# Side-chain replacements in a minibinder against PduB

A leucine exposed on a helix, with a serine one turn before it and an aspartate one turn after, marked the binding site on the target. That target was the circularly permuted BMC domain of PduB, a bacterial microcompartment shell protein from Salmonella typhimurium.

Target sequence: DVYGNEAGHIELQYTARASYALEKAFGAPIGRACGIIVGAPASVGVLMADTALKSANVEVVAYSSPAHGTSFSNEAILVISGDSGAVRQAVTSAREIGKTVLATL

Starting design, a 92-residue minibinder: QNFFANYNSEEAMSYARRVSDIIEALRKNGKLTEADYLTHMKFLVFLARSFRNDPEAGKLIRDKIKELSPLQKLFPNSKALARLFRDFFASQ

Here is the predicted structure of the unmutated complex.
């Protein structure tokens, strides 16, 4: 899913079973659920990532922002892994706060 | 709407530090736009209001906003930034 307006954009991806491509791209364990959470500007992405991690017991596979990692784009990216229900809950919670923020900005 | 309703004091301070670091990284790489700076500062101002009654977190967040506020000179014609900072400093 991708949502956006003139103030920013968010992207949410969920898969119930990570494949070889996701493992190679992000280190996501094959066969477990994987979530990808993107928010721009980066302050939106950080809020979404924090919300996801607070909402469910999931593992962080990767994280990047302009101040962390190699990303120079004004966005924050969180990749998570875990049980399918937990990852789905984390992605859903991030989607809801991200959409709410975009509508307010 | 309180975007930070589930944040505790330590999480709020961490958020403020991370956003401050992001703004400085973008500035140093020549990638800080008016629109992005405005959005980042709006989030920090909102966070400061959410934690206004927390002595430690409130002070840290307000200090970060004050430290970052001179960057508005990069966008001298921005009425939105001028209004944001005017309202923030008037509310102190």
């Amino acid at each position: 899913d991708v949502y956006g307006n003139e103030a920013g954009h968010i992207e949410l991806q969920y898969t119930a079973r990570a494949s070889y491509a996701l493992e190679k791209a992000f280190g996501a364990p094959i066969g477990r659920a994987c979530g990808i959470i993107v928010g721009a500007p980066a302050s939106v992405g950080v809020l979404m990532a924090d919300t996801a991690l607070k909402s469910a017991n999931v593992e962080v596979v990767a994280y990047s922002s302009p101040a962390h990692g190699t990303s120079f784009s004004n966005e924050a990216i969180l990749v998570i892994s875990g049980d399918s229900g937990a990852v789905r809950q984390a992605v859903t919670s991030a989607r809801e706060i991200g959409k709410t923020v975009l509508a307010t900005l | 709407q309180n975007f930070f309703a589930n944040y505790n004091s330590e999480e709020a301070m961490s958020y403020a530090r991370r956003v401050s670091d992001i703004i400085e990284a973008l500035r140093k790489n020549g990638k800080l736009t008016e629109a992005d700076y405005l959005t980042h500062m709006k989030f920090l101002v909102f966070l400061a209001r959410s934690f206004r009654n927390d002595p430690e977190a409130g002070k840290l967040i307000r200090d970060k906003i004050k430290e970052l506020s001179p960057l508005q000179k990069l966008f001298p014609n921005s009425k939105a930034l001028a209004r944001l900072f005017r309202d923030f400093f008037a509310s102190q």

The binder's N-terminal loop and first two helices surrounded this leucine, Leu47, and the neighbouring Ser43. They reached the target's charged Asp50 and Lys54 in one direction and its loop from Ser65 to Asn74 in the other. All structures and effects on binding were computed with a model, and none was measured.

## 1. Phe3→Leu and Phe46→Met

The mutant carrying Phe3→Leu and Phe46→Met was predicted to bind about as well as the starting design, and neither replacement was kept. In the binder's N-terminal loop, Phe3 had rested on target Leu47, Val101 and Thr104, and the smaller leucine preserved the hydrophobic contacts with Leu47 and Val101. Position 46, in helix 2, had no lasting contact with the target in either form.

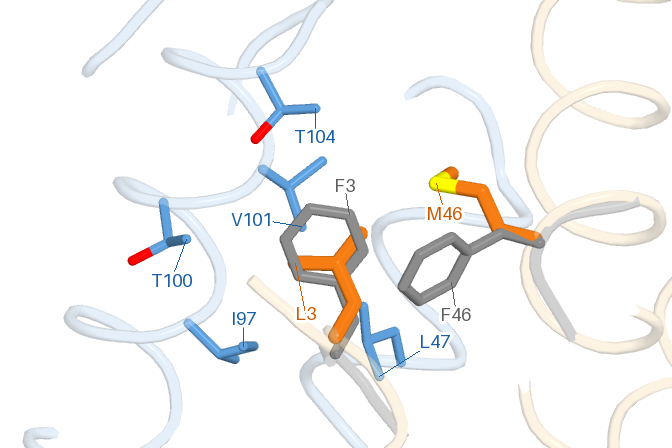
Phe3→Leu and Phe46→Met, with old side chains in gray, new ones in orange and target residues, including Leu47, Val101 and Thr104, in blue. The close-ups each come from a single predicted structure, whose polar contacts are dashed; a bond that most other predictions lack is treated as absent in the text.

## 2. Tyr15→Ser

Predicted affinity was far lower with Tyr15→Ser, which was discarded. From helix 1, the tyrosine had laid its ring on target Val46 and Leu47 and hydrogen-bonded to the backbone of Ser43. The mutant could not be placed reliably on the target. Serine also carries a hydroxyl, but it was probably too short to reach that backbone or cover the hydrophobic surface.

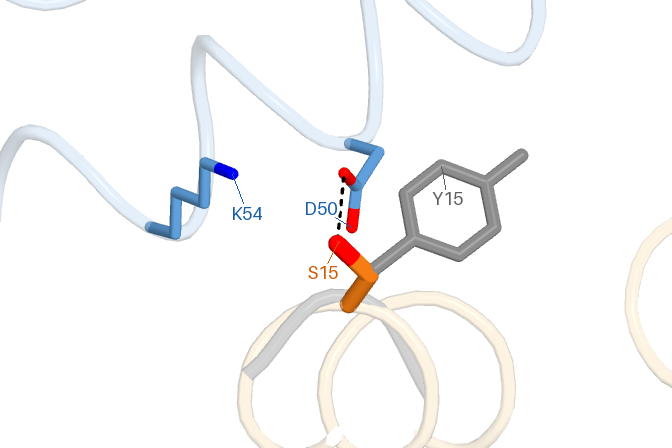
Tyr15→Ser with target Asp50 and Lys54, the earlier binder superimposed on the new pose.

## 3. Phe43→His

Phe43→His was predicted to be very harmful and was not retained. The phenylalanine, in helix 2, had sat against target Ser43, Val44, Leu47, Val101 and Leu105, whereas the histidine mutant had no well-defined binding mode. A polar imidazole presumably suited this largely aliphatic patch poorly, since burying it would leave its nitrogens short of hydrogen-bond partners.

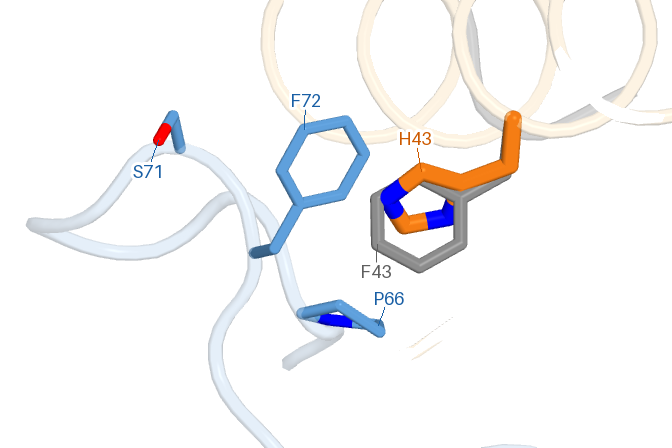
Phe43→His with target Pro66, Ser71 and Phe72, the earlier binder superimposed on the new pose.

## 4. Leu26→Ile

Leu26→Ile had an essentially neutral predicted effect, so the starting design remained the best design so far. Both isomers packed from helix 1 against target Pro66 and Asn74, suggesting that this loop was indifferent to where the side chain branched.

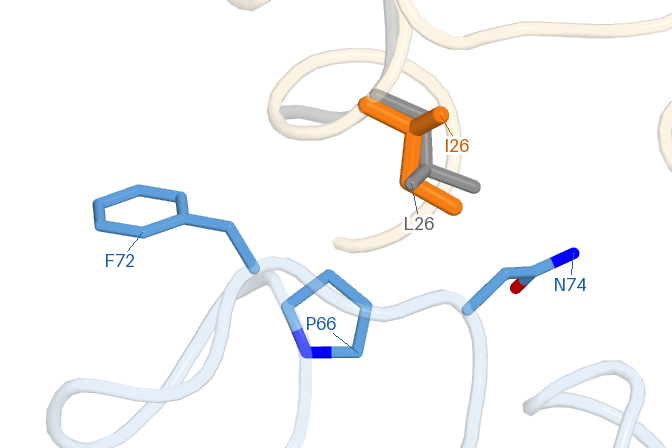
Leu26→Ile beside target Pro66, Phe72 and Asn74.

## 5. Asn29→Lys

With Asn29→Lys, the binder was predicted to bind far worse, and the replacement was dropped. The asparagine in helix 1 had leaned on target Phe72, and no trustworthy complex emerged with lysine. A long, positively charged side chain may have been unwelcome here, although the original contact hardly explained so large an effect.

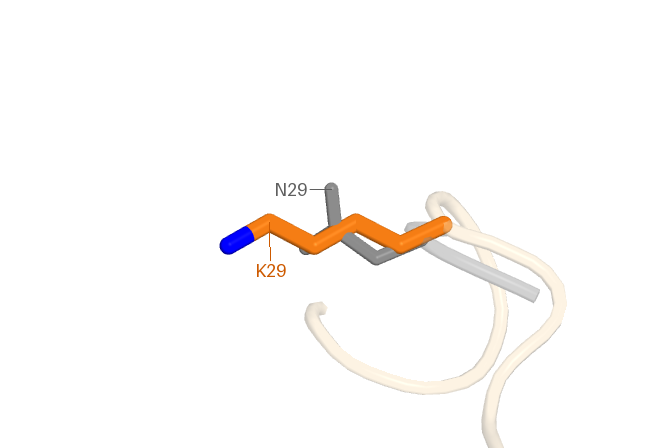
Asn29→Lys, with the earlier binder overlaid on the new pose and no target residue near enough to draw.

## 6. Gln1→Ser and Ile22→Asp

Together, Gln1→Ser and Ile22→Asp gave a far higher predicted affinity, and both were carried forward. In helix 1, Ile22 had packed against target Ala42, Ser65 and Pro66. Aspartate stayed against Ala42 and Pro66 and added hydrogen bonds to Ser65 and the backbone of Ala67, a natural use of a carboxylate beside an exposed loop.

Meanwhile, Ser1 gave up the hydrogen bond that glutamine had made to target Thr104, and binder His40 lost its bond to target Ser43. The aspartate's bonds offered a plausible explanation for the gain, but this mutant did not separate the two replacements.

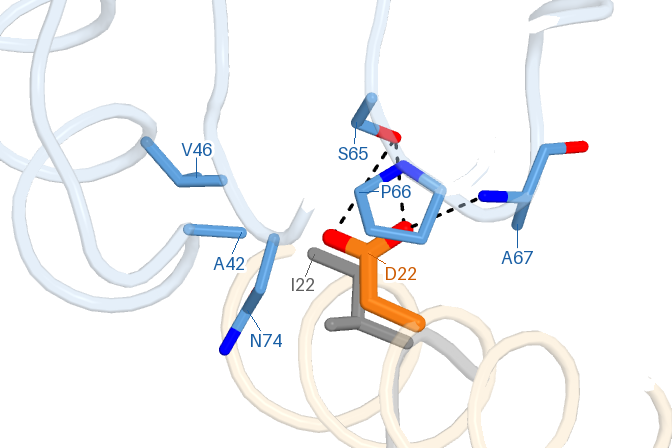
Ile22→Asp among target Ala42, Ser65, Pro66 and Ala67.

## 7. Leu26→His, Lys31→Trp and Phe43→Glu

The predicted effect of combining Leu26→His, Lys31→Trp and Phe43→Glu was strongly negative, and none was kept. Binder Leu26 had contacted target Pro66 and Asn74, the loop residue Lys31 had grazed target Phe72, and Phe43 had covered target Val44, Val101 and Leu105. The mutant's position on the target was uncertain. Putting a charge on that hydrophobic patch was a likely cause, consistent with Phe43→His, although the other replacements could have contributed.

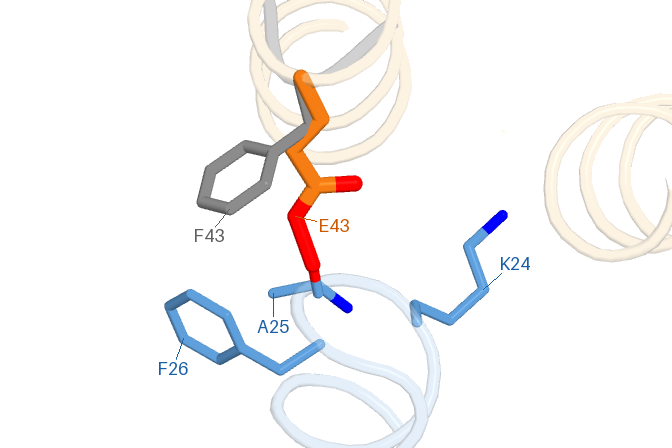
Phe43→Glu with target Lys24, Ala25 and Phe26, the earlier binder superimposed on the new pose.

## 8. Asp21→Trp, Asn29→Leu and Phe43→Leu

The mutant with Asp21→Trp, Asn29→Leu and Phe43→Leu was predicted to bind better and became the best design so far. Leu43 kept the phenylalanine's contacts with target Ser43, Val44, Val101 and Leu105, so an aromatic ring appeared unnecessary there. In helix 1, Trp21 only brushed target Ala67, as aspartate had, and Leu29 lightly met target Phe72, which Asn29 had by then ceased to contact steadily.

Elsewhere, binder Phe3 reached target Ile97, binder Thr39 hydrogen-bonded to the backbone of target Ala7, and binder His40 regained its bond to target Ser43. No single replacement could be credited from this comparison.

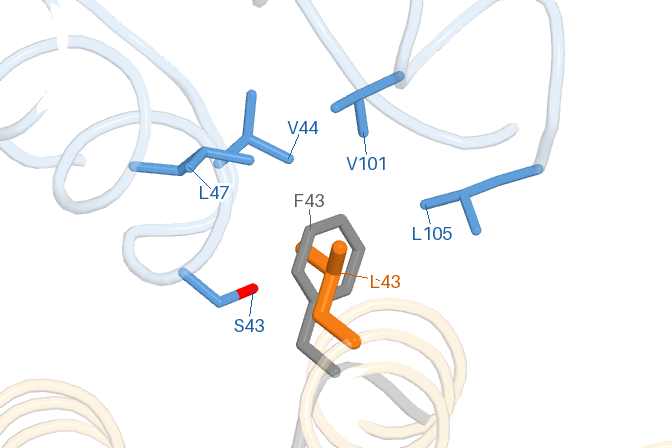
Phe43→Leu with target Ser43, Val44, Leu47, Val101 and Leu105.

## 9. Thr39→Ala and His40→Asp

Thr39→Ala and His40→Asp, both in helix 2, were predicted to be harmless as a pair but were not adopted. Alanine stayed against target Pro41 without the bond to Ala7. Aspartate gave up the histidine's contacts with target Pro41, Ala42 and Asn74 yet still hydrogen-bonded to Ser43. The lost contacts therefore seemed dispensable in this setting.

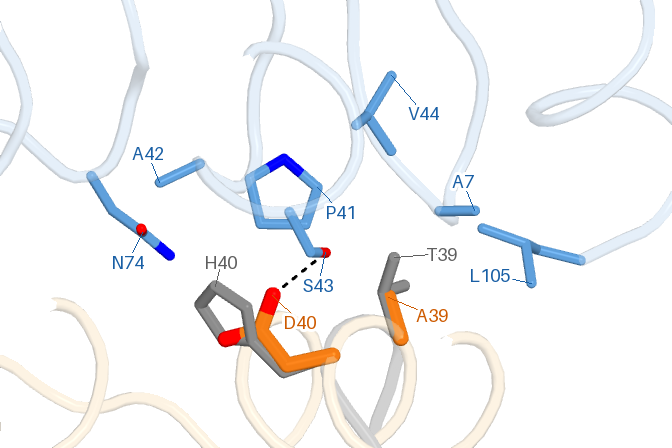
Thr39→Ala and His40→Asp near target Ala7, Pro41, Ser43 and Asn74.

## 10. Phe3→Pro and Ile61→Val

Predicted affinity hardly moved with Phe3→Pro and Ile61→Val, and both were set aside. Proline retained contact with target Ile97 and Val101 but not with Leu47, Thr100 or Thr104. Binder Phe46 now met target Thr104, perhaps compensating in part. Position 61, in helix 3, made no persistent contact before or after.

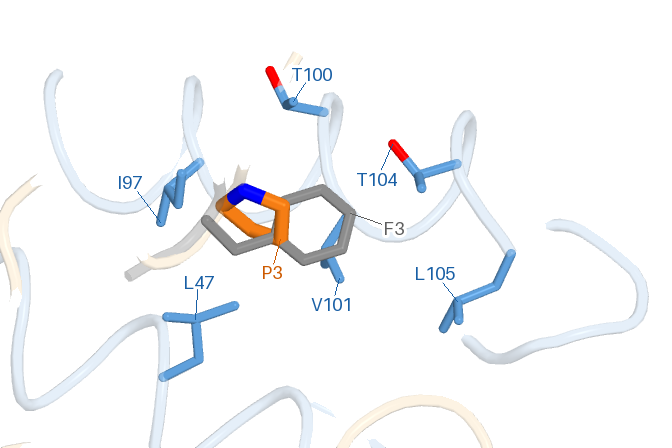
Phe3→Pro with target Leu47, Ile97, Val101 and Thr104.

## 11. Phe3→Leu and Asp22→Ile

Pairing Phe3→Leu with Asp22→Ile had little predicted effect, leaving the best design so far unchanged. Leu3 lay on target Thr100, Val101 and Thr104 but fell short of Leu47 and Ile97. Ile22 exchanged the aspartate's hydrogen bonds for packing against target Ala67, while remaining on Ala42 and Pro66. Opposing effects of the two replacements could not be excluded from this mutant alone.

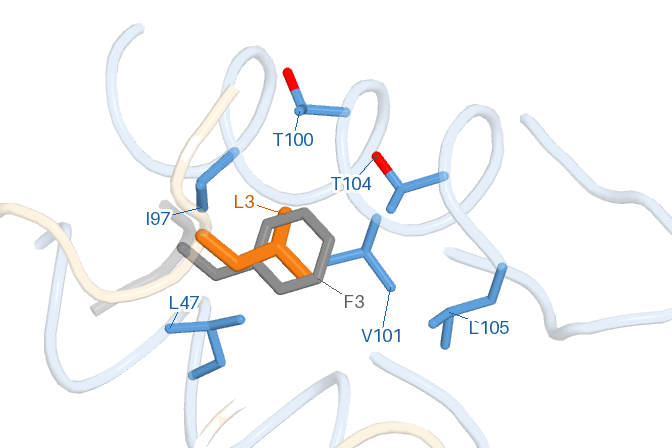
Phe3→Leu with target Leu47, Thr100, Val101 and Thr104.

## 12. Asp22→Ile

On its own, Asp22→Ile was predicted to be harmless, though it offered no gain and aspartate was retained. Isoleucine again packed against target Ala42, Pro66 and Ala67, and binder Trp21 settled onto Ala67 in place of binder Ala25. Nonpolar packing apparently could substitute for the hydrogen bonds in this background. This cautioned against attributing the large gain in mutant 6 to those bonds alone.

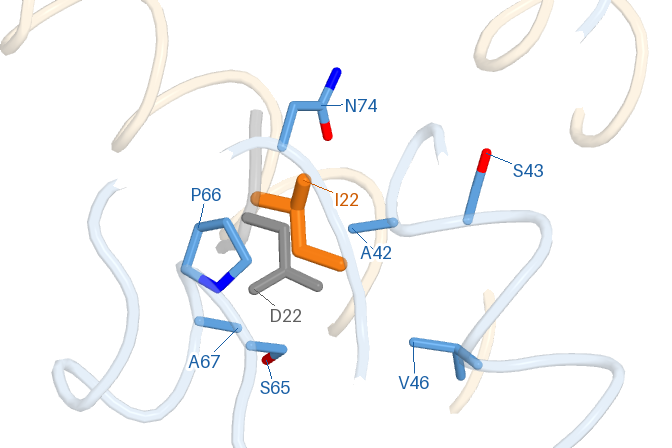
Asp22→Ile among target Ala42, Ser65, Pro66 and Ala67.

## 13. Ser1→Leu and Tyr7→Val

The binder bearing Ser1→Leu and Tyr7→Val was predicted to bind far worse and was not pursued. In the N-terminal loop, Tyr7 had covered target Leu47 and hydrogen-bonded to Asp50, whereas valine only skimmed Asp50 and Lys54. Target Asp50 also lost its salt bridge to binder Arg18 and ended up near the like charge of binder Glu11.

Leu1 made firmer contact with target Thr100 than serine had. The disruption around Asp50 thus pointed to the loss of the tyrosine as the likelier cause, although it was not tested alone.

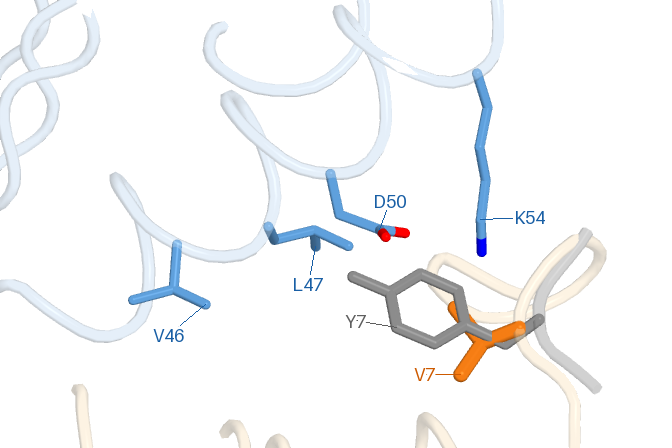
Tyr7→Val with target Val46, Leu47, Asp50 and Lys54.

## 14. Leu26→Glu

Leu26→Glu was predicted to be slightly helpful and was incorporated into the best design so far. Like leucine, glutamate lay against target Pro66 and Asn74, plausibly through its methylene groups. Target Asn74 lost its packing with binder Asp36 and its hydrogen bond to binder His40. The contacts did not explain the small gain.

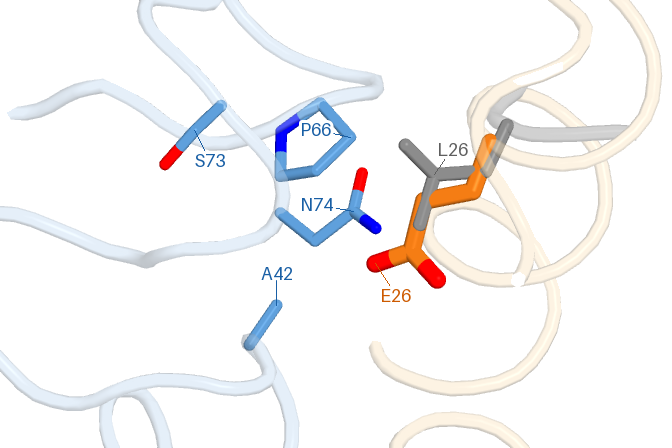
Leu26→Glu beside target Ala42, Pro66, Ser73 and Asn74.

## 15. Glu11→Phe

Glu11→Phe lowered predicted affinity sharply, so glutamate stayed. From helix 1, it had packed against target Lys54 and formed a salt bridge with it. Phenylalanine cannot pair with that charge, which may be why the mutant had no dependable placement on the target.

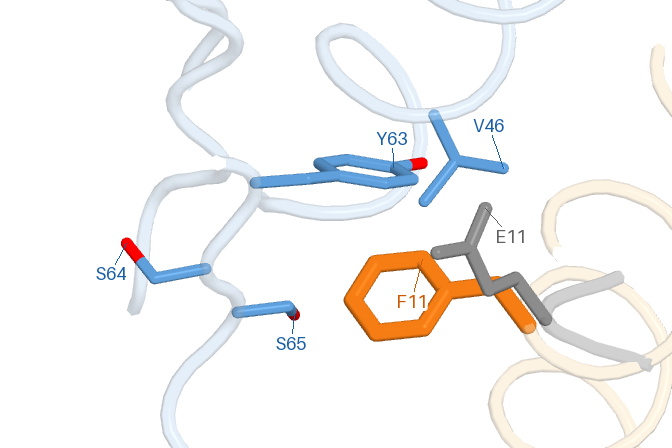
Glu11→Phe with target Val46, Tyr63, Ser64 and Ser65, the earlier binder superimposed on the new pose.

## 16. Glu26→Thr and Thr39→Tyr

For Glu26→Thr with Thr39→Tyr, the predicted effect was negative, and neither was carried forward. Thr26 hydrogen-bonded to target Asn74 but no longer touched Pro66. Tyr39 spread across target Ala7, Pro41, Val44, Leu102 and Leu105, without the threonine's bond to the Ala7 backbone.

Binder Phe3 also lost contact with target Leu47, as did binder Leu43 with target Val101. The bulky tyrosine may have gained its contacts at its neighbours' expense, but either replacement could have been responsible.

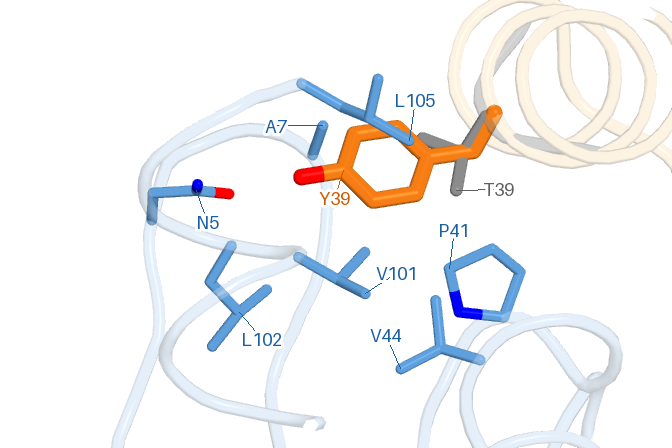
Thr39→Tyr with target Ala7, Pro41, Val44, Leu102 and Leu105.

## 17. Trp21→Asp

Predicted affinity was far lower after Trp21→Asp, and tryptophan was kept. It had made only glancing contact with target Ala67, and aspartate made none consistently, so direct contacts did not account for the drop. Farther away, binder Tyr7 lost its hydrogen bond to target Asp50, binder Tyr15 and Val19 came off target Leu47 and Ser43 respectively, and binder Glu11 approached the negative charge of Asp50.

New hydrogen bonds from binder Arg18 and Asp22 evidently did not compensate. Tryptophan may have helped to seat helix 1, or a second aspartate beside Asp22 may have unsettled it.

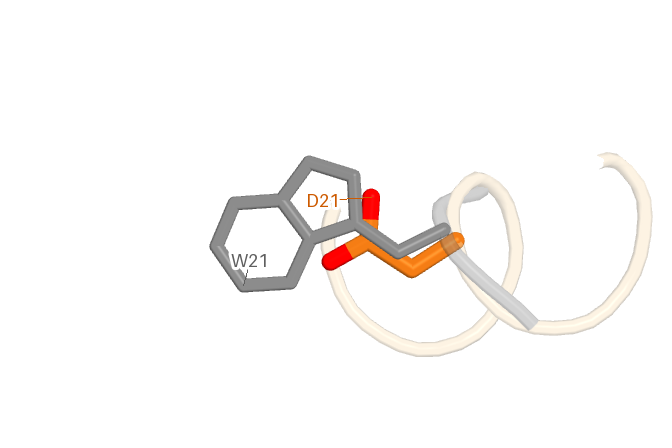
Trp21→Asp, with the earlier binder overlaid on the new pose and no target residue near enough to draw.

## The final design and the preferences of the site

Mutant 14 was the best overall and was predicted to bind far better than the starting design. It carried Gln1→Ser, Asp21→Trp, Ile22→Asp, Leu26→Glu, Asn29→Leu and Phe43→Leu.

Final sequence: SNFFANYNSEEAMSYARRVSWDIEAERKLGKLTEADYLTHMKLLVFLARSFRNDPEAGKLIRDKIKELSPLQKLFPNSKALARLFRDFFASQ

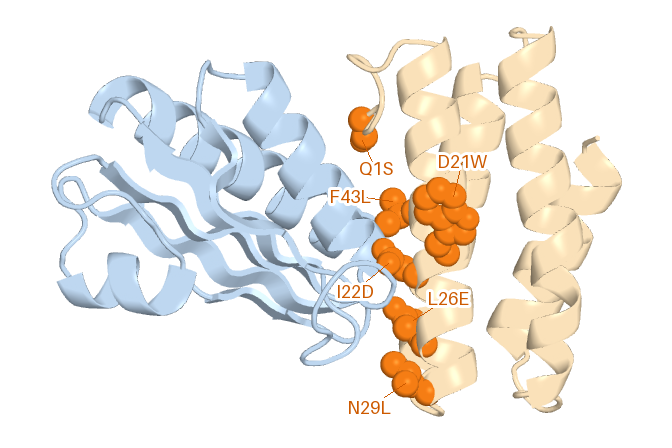
The final complex, with the target in pale blue, the binder in pale orange and side chains that differ from the start as orange spheres.

The predictions favored a binder that covered the target's exposed hydrophobic surface and satisfied the polar groups along its rim. That meant tyrosine at binder position 15, over target Val46 and Leu47, and leucine or phenylalanine at position 43, against target Val44, Val101 and Leu105. At the charged edge, they favored glutamate at position 11 for target Lys54 and probably tyrosine at position 7 for target Asp50. Tryptophan was strongly preferred to aspartate at position 21, despite little direct contact.

Other binder positions were more permissive in the backgrounds tested. Position 3 accepted phenylalanine, leucine or proline, position 22 aspartate or isoleucine, and position 26 leucine, isoleucine or, with a slight advantage, glutamate. Positions 39 and 40 tolerated alanine and aspartate together. The predictions argued against polar or charged side chains at position 43, shortening either interface tyrosine, removing the partner of target Lys54 and placing lysine at position 29, and, less strongly, against combining threonine at position 26 with tyrosine at position 39.